# Editing a nanobody against a viral glutaredoxin domain

A lysine sits on a loop of this target, offering a long, flexible side chain with a positive charge at its tip. The target is a glutaredoxin domain-containing protein from an unclassified Caudoviricetes virus, possibly just one domain of it. All structures and outcomes here are computed, and none is measured.

Target: MKALIYSKQLCNYCVKAKALLEERGVSFELVDCTFSTELTKEMMNRSGQKTFPQIFLDGVHIGGCDDLVALDQSGGLIAG

Starting nanobody: QVQLQESGGGLVQAGGSLRLSCAVSGSIVSEYDMDWYRQAPGKQRELVASLETSGSIFYADSVKGRFTITRDNAKNTVYLQMNSLKPEDTAVYYCHADNGSGSGSVGEPQYWGQGTQVTVSS

Computed backbone of the complex, before any changes:
């Protein structure tokens, strides 16, 4: 299982989402959008949302931090 | 008690045009980032257009060049002009407002309209 997370600096939910992925041993790539309108537009087009974070697992859009937590509580985060 | 009221939806043939309106009451429209989302049956609600308080505008790639978001401060209303409509534009369209922190921080007020149906026949 491989994650991609769109993130920005000074974002508490971004910190929480990254910490959860790390705790579960899920490999992830971080895309820092803090100073990039182009990466922010990419995030918005791929997710259909404008909030941070936005998380993809194996290319599938999961949602934001709350959605990741919900998936974790159902046992959906698997190390690797 | 901010309220958003959408109008202007309906049935239109492919290639046609519609103009959606979102009337804002209980606050001043220019104090919010104003957005249009849409949700097709069986799909997640997706951002279509955003007009920030700064004046910055975003359009989803699927609608860029065909849709235009505008604001009329005197009428306290936001519009979505939809041209060259396609059957894939069929959805319920929702107006959305938030305080424009840019981070999507939880705890900031946000408001949704009830939605207006747009159906584009082929």
């Amino acid at each position: 299982m491989k994650a991609l997370i769109y993130s920005k600096q000074l974002c508490n939910y971004c910190v929480k989402a990254k910490a959860l992925l790390e705790e579960r041993g899920v490999s992830f790539e971080l895309v820092d959008c803090t100073f990039s309108t182009e990466l922010t537009k990419e995030m918005m087009n791929r997710s259909g949302q404008k909030t941070f974070p936005q998380i993809f697992l194996d290319g599938v859009h999961i949602g934001g931090c709350d959605d990741l937590v919900a998936l974790d509580q159902s046992g959906g985060l698997i190390a690797g | 008690q901010v309220q958003l009221q959408e109008s202007g939806g309906g049935l239109v043939q492919a290639g046609g045009s519609l103009r959606l309106s979102c009337a804002v009451s209980g606050s001043i429209v220019s104090e919010y980032d104003m957005d249009w989302y849409r949700q097709a049956p069986g799909k997640q609600r997706e951002l279509v257009a955003s007009l920030e308080t700064s004046g910055s505008i975003f359009y989803a790639d699927s609608v860029k060049g065909r849709f235009t978001i505008t604001r009329d401060n005197a009428k306290n209303t936001v519009y979505l002009q939809m041209n060259s409509l396609k059957p894939e534009d069929t959805a319920v369209y929702y107006c959305h407002a938030d305080n424009g922190s840019g981070s999507g921080s939880v705890g900031e007020p946000q408001y949704w309209g009830q939605g207006t149906q747009v159906t584009v026949s082929s």

Numbering is sequential along each chain, with no antibody scheme. The lysine is target K50, met by binder D35 and D98. Binder R45 and L47 lie against target Q49, G48 and M44, while binder F58 and D61 meet the helix carrying K41, M44 and N45. Each step edits the best design so far and is compared with it.

## D35V

Binder D35, in CDR1, packs against target K50 and forms a salt bridge with it. What happens when it becomes valine?

The variant ranks worse and is dropped. It has no reliable pose, plausibly because valine cannot answer the lysine's charge.

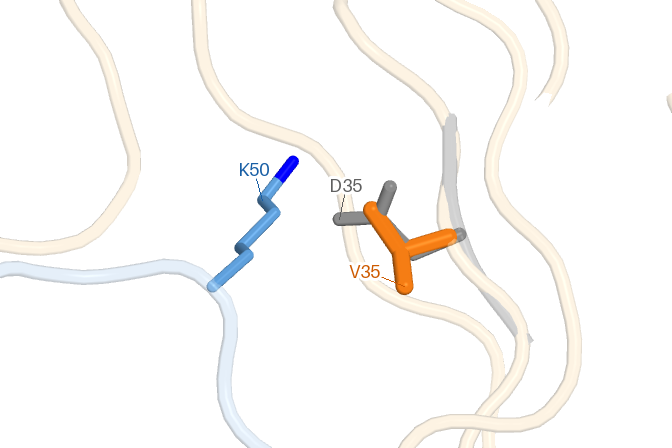
D35V laid onto the earlier pose beside target K50, with the old side chain gray, the new one orange and target residues blue. In every panel, a dashed line is a polar contact in that particular model; a bond that most other predictions lack is treated as absent in the text.

## F58I

Binder F58, in CDR2, rests on target K41, M44 and N45. Can isoleucine, also hydrophobic, do that job?

The calculation strongly disfavors it and finds no dependable pose. A branched side chain probably covers this helix less well than a flat ring.

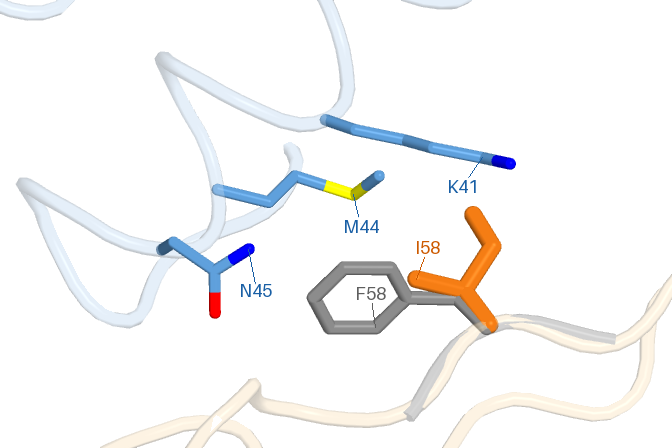
F58I laid onto the earlier pose, with target K41, M44 and N45.

## D33E and F58Y

Binder D33 only grazes target K50, and F58 lies on the helix. How do a longer acid and a ring hydroxyl fare together?

They rank far worse, leaving the binder's placement uncertain. Either edit could be responsible.

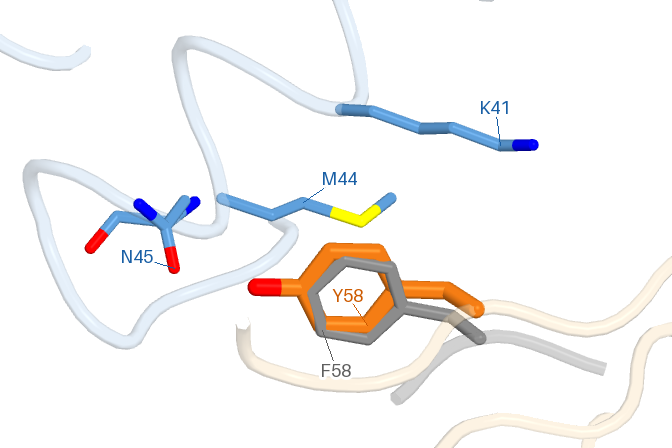
F58Y with target K41, M44 and N45.

## F58N

Binder F58 touches target N45, a polar residue, as well as K41 and M44. Would asparagine suit that surface?

It is predicted to bind much more weakly, and no convincing pose emerges. The small amide likely gives up too much nonpolar contact.

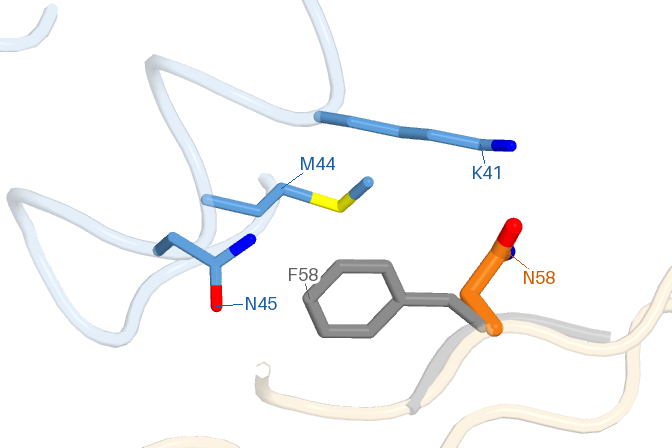
F58N laid onto the earlier pose, with target K41, M44 and N45.

## F58R

What if arginine replaces binder F58 against target K41, M44 and N45?

The result is far inferior by the score, with no settled pose. Besides removing the ring, the edit puts positive charge near target lysines, which may repel it. F58 stays.

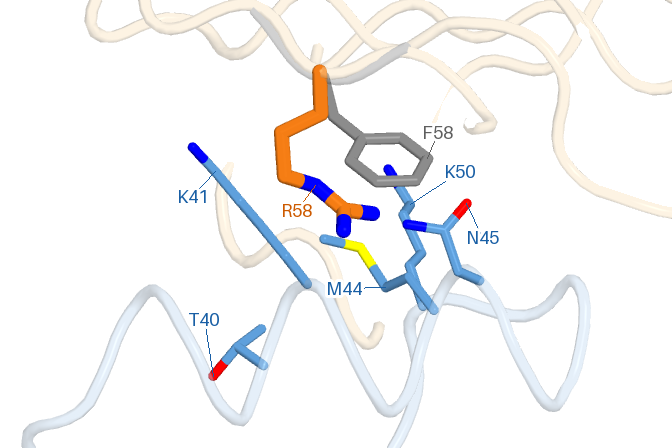
F58R laid onto the earlier pose, with target T40, K41, M44, N45 and K50.

## G102Y, S103N and V106P

In the binder's CDR3, G102 brushes target K8 and F52, S103 brushes those and T51, and V106 packs on Y13. What comes of changing all three?

The calculation favors the trio, which is carried forward. Y102 packs on target T51, while N103 lightly touches T51 and F52, and P106 only skims Y13. Added packing or a stiffer loop may help, but no edit can be credited alone.

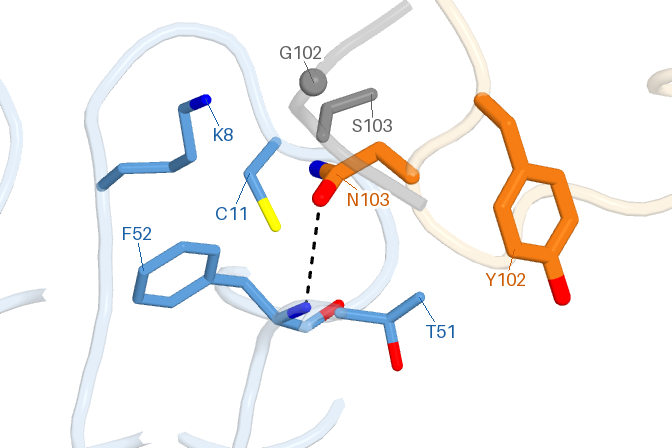
G102Y and S103N with target K8, C11, T51 and F52.

## S50N, F58Y and D98N

Binder S50 grazes target K50, binder D98 forms a salt bridge with it, and F58 covers the helix. How do two amides and a tyrosine compare?

They rank worse and are set aside. Binder N50 still grazes the lysine, Y102 now packs on it, and N103 packs on target T51. Y58 keeps its packing on target K41 and M44 and hydrogen-bonds to the N45 backbone, so tyrosine can fit here. N98 offers the lysine a hydrogen bond in place of a salt bridge, one possible cost.

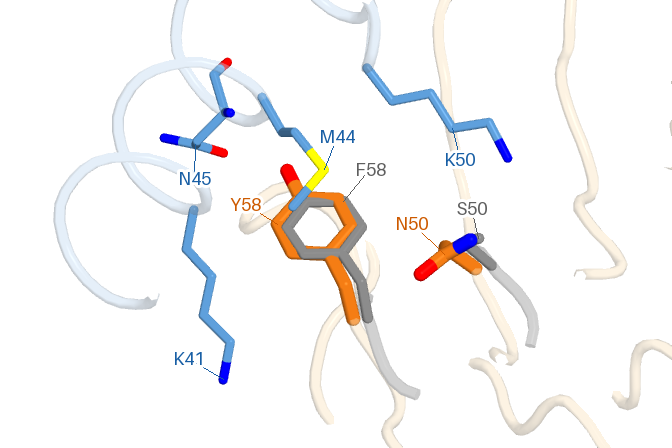
F58Y and S50N with target K41, M44, N45 and K50.

## D35E, S50D and N103Y

Binder D35 pairs with target K50, binder S50 barely reaches it, and N103 brushes T51 and F52. What do more acid and another ring bring?

Predicted binding is weaker, so none is kept. Yet binder E35, D50 and D33 all form salt bridges with the lysine, and Y103 packs on target C11 and hydrogen-bonds to the L10 backbone. These contacts do not explain the decline, though crowded acids may repel one another.

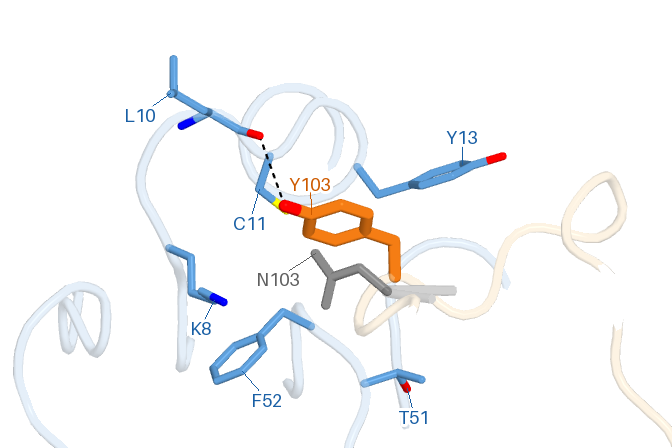
N103Y with target K8, L10, C11, Y13, T51 and F52.

## S105Y

Binder S105, in CDR3, just reaches target Y13. How does a tyrosine fare there?

It is predicted to bind more tightly and joins the best design so far. Y105 packs on target N12 and Y13 and hydrogen-bonds to the N12 backbone, while binder N103 settles against T51 and F52. The ring probably covers surface that serine leaves open.

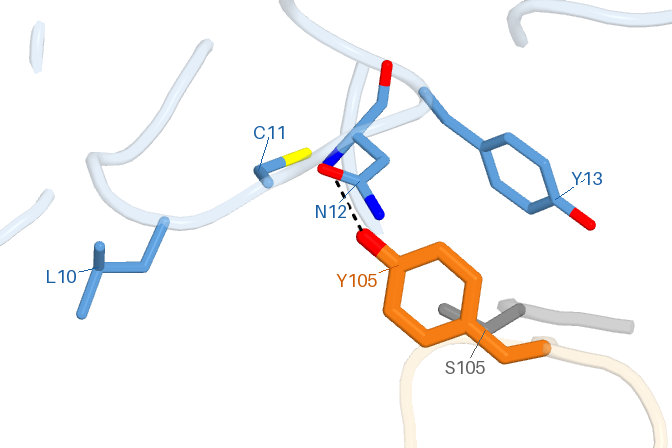
S105Y with target L10, C11, N12 and Y13.

## D35G and P106L

Binder D35 holds target K50, and P106 skims Y13. What follows from glycine at the first position and leucine at the second?

The pair ranks far worse and yields no trustworthy pose. Losing the acid is a likely cause, given D35V, though leucine may contribute.

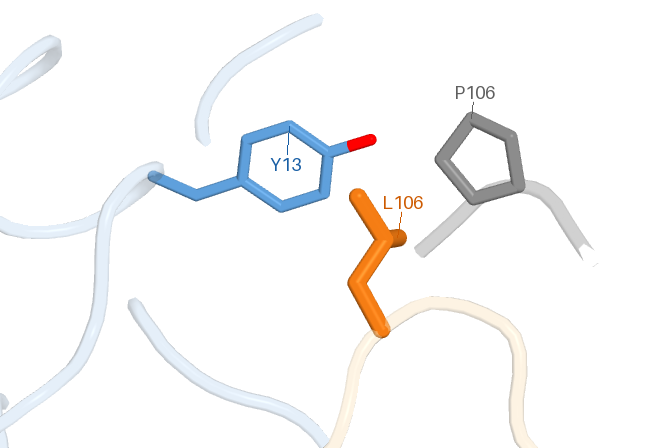
P106L laid onto the earlier pose, with target Y13.

## S50V and Y105P

Binder S50 lies at the edge of target K50, while Y105 engages N12 and Y13. Do valine and proline serve as well?

This variant is inferior by the score and is discarded. V50 barely meets the lysine, and P105 only grazes Y13. The loop rearranges: binder Y102 and N103 lose their packing on target T51, Y102 reaches K50 and the F52 backbone, and N103 trades its F52 backbone bond for one to L10. Losing the Y105 ring plausibly matters, but the edits are not separated.

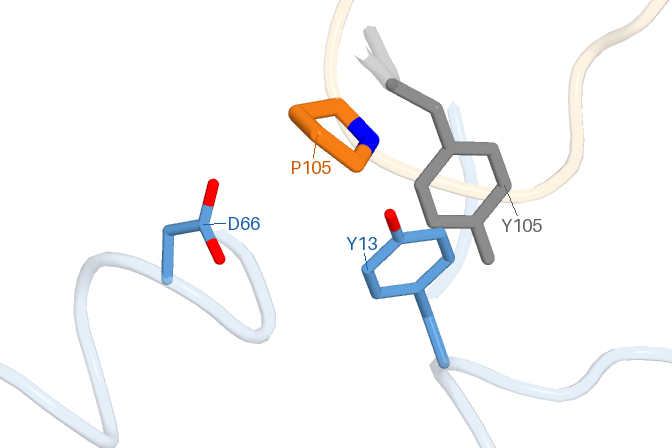
Y105P with target Y13 and D66, the old binder laid onto the new pose.

## D35F

Binder D35 both packs on target K50 and pairs with its charge. Could phenylalanine, whose ring can attract a cation, stand in?

The calculation strongly disfavors it, and the pose becomes unreliable. As with valine, the missing negative charge is the simplest explanation, perhaps compounded here by bulk.

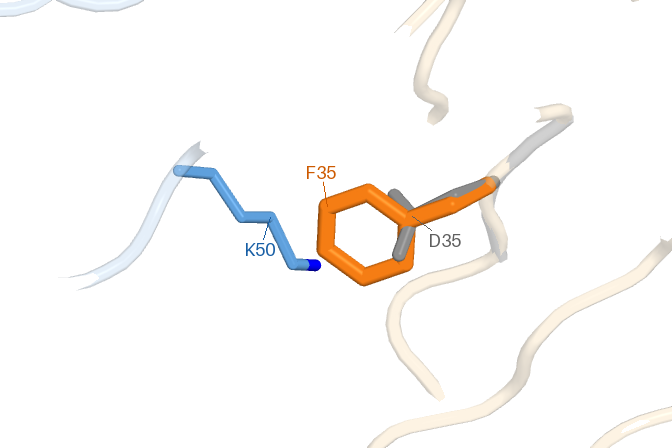
D35F laid onto the earlier pose, with target K50.

## S56D and Q110H

Neither binder S56, in CDR2, nor Q110, in CDR3, touches the target steadily. Does changing them matter?

The pair ranks better, and both edits are kept. D56 forms a salt bridge with target K41, and the backbone of binder I57 gains a hydrogen bond to that lysine. H110 makes no steady contact, so D56 is the likelier contributor, though it is not tested alone.

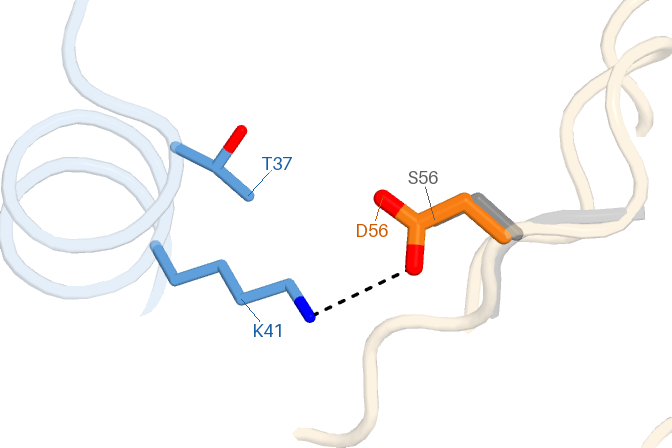
S56D with target T37 and K41.

## N103Y

Binder N103 now packs on target T51 and F52 and hydrogen-bonds to the F52 backbone. What does tyrosine do here on its own?

Predicted binding is much weaker, so N103 remains. Y103 packs on target K8 and F52 but loses T51 and the hydrogen bond. Binder P106 gains packing on Y13, while I57 loses its bond to K41. The compact amide seems to fit this spot better than a ring, which may also bear on the earlier variant containing Y103.

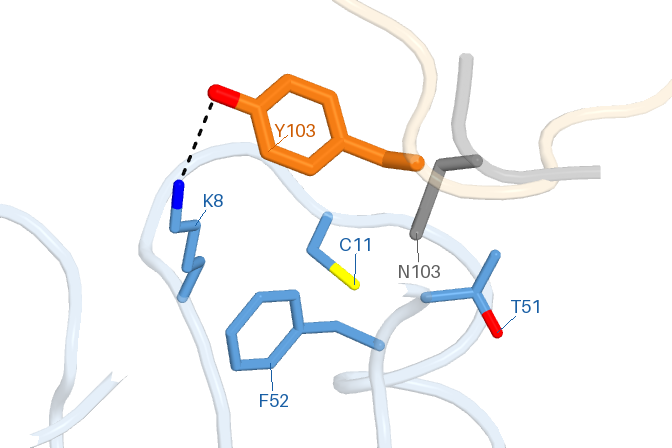
N103Y with target K8, C11, T51 and F52.

## G104A

The backbone of binder G104 hydrogen-bonds to target Y13. What difference does a methyl group make?

Alanine ranks worse and is not kept. It packs on target K8, and the Y13 bond disappears. Binder N103 leaves T51, bonds to K8 and meets F52 backbone to backbone, while Y105 shifts its hydrogen bond from N12 to L10. Glycine probably permits a loop shape that alanine disturbs.

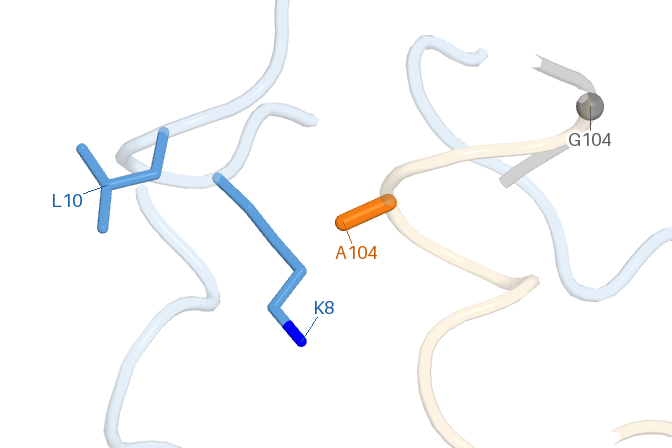
G104A with target K8 and L10, the old binder laid onto the new pose.

## I57S

Binder I57 hydrogen-bonds to target K41 through its backbone. How does serine compare?

The ranking is essentially unchanged, and I57 is retained. S57 makes the same backbone bond, suggesting that this side chain matters little.

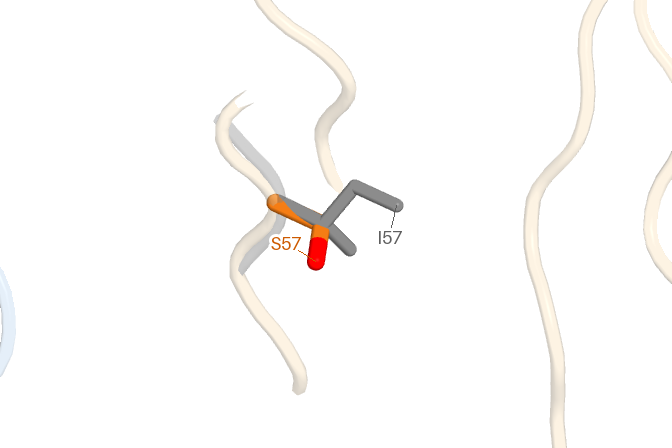
I57S, with no target residue near enough to be drawn.

## D35L and S50E

Binder D35 pairs with target K50, which binder S50 only brushes. Can the acid move to position 50, with leucine at 35?

The swap is far inferior by the score and gives no credible pose. Glutamate apparently cannot make up for the lost aspartate, though either edit could do harm.

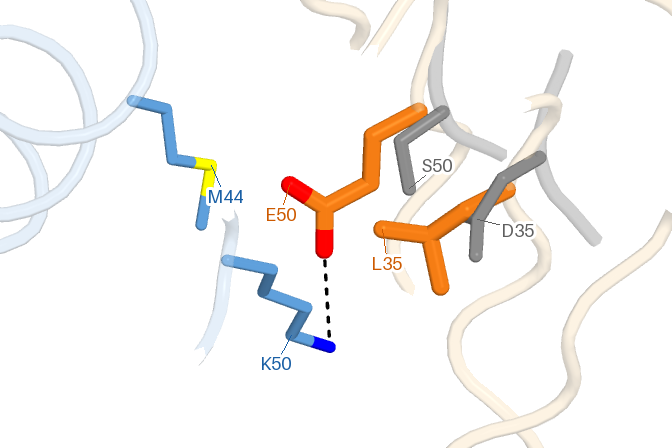
D35L and S50E with target M44 and K50.

## What this target wants from a binder

The overall best design carries S56D, G102Y, S103N, S105Y, V106P and Q110H. It ranks far better than the start, and its interface is predicted with confidence.

Final nanobody: QVQLQESGGGLVQAGGSLRLSCAVSGSIVSEYDMDWYRQAPGKQRELVASLETSGDIFYADSVKGRFTITRDNAKNTVYLQMNSLKPEDTAVYYCHADNGSYNGYPGEPHYWGQGTQVTVSS

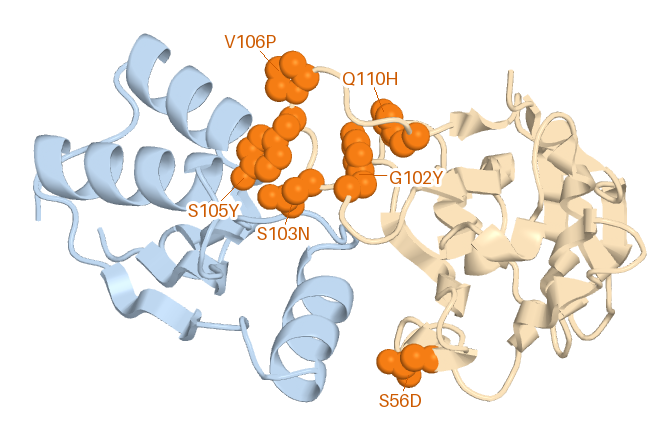
The whole final complex, with the target pale blue, the binder pale orange and side chains that differ from the start as orange spheres.

The predictions favor acids facing the target's lysines: binder D35 and D98 at K50, and probably D56 at K41. D35 has the firmest support, since every variant with an uncharged residue there loses a reliable pose. On the helix bearing target K41, M44 and N45, they favor phenylalanine at binder position 58. Binder R45, L47 and D61 keep their contacts alongside, but are never varied.

In CDR3, the favored pattern is Y102 on target T51, a compact N103 at T51 and F52, glycine at 104, and Y105 against N12 and Y13.

The calculations argue against removing the charge at binder position 35, placing isoleucine, asparagine or arginine at 58, and putting tyrosine at 103 or alanine at 104. Extra acids around target K50 bring no predicted gain in the combination tried, so additional contacts alone are no promise of a better design.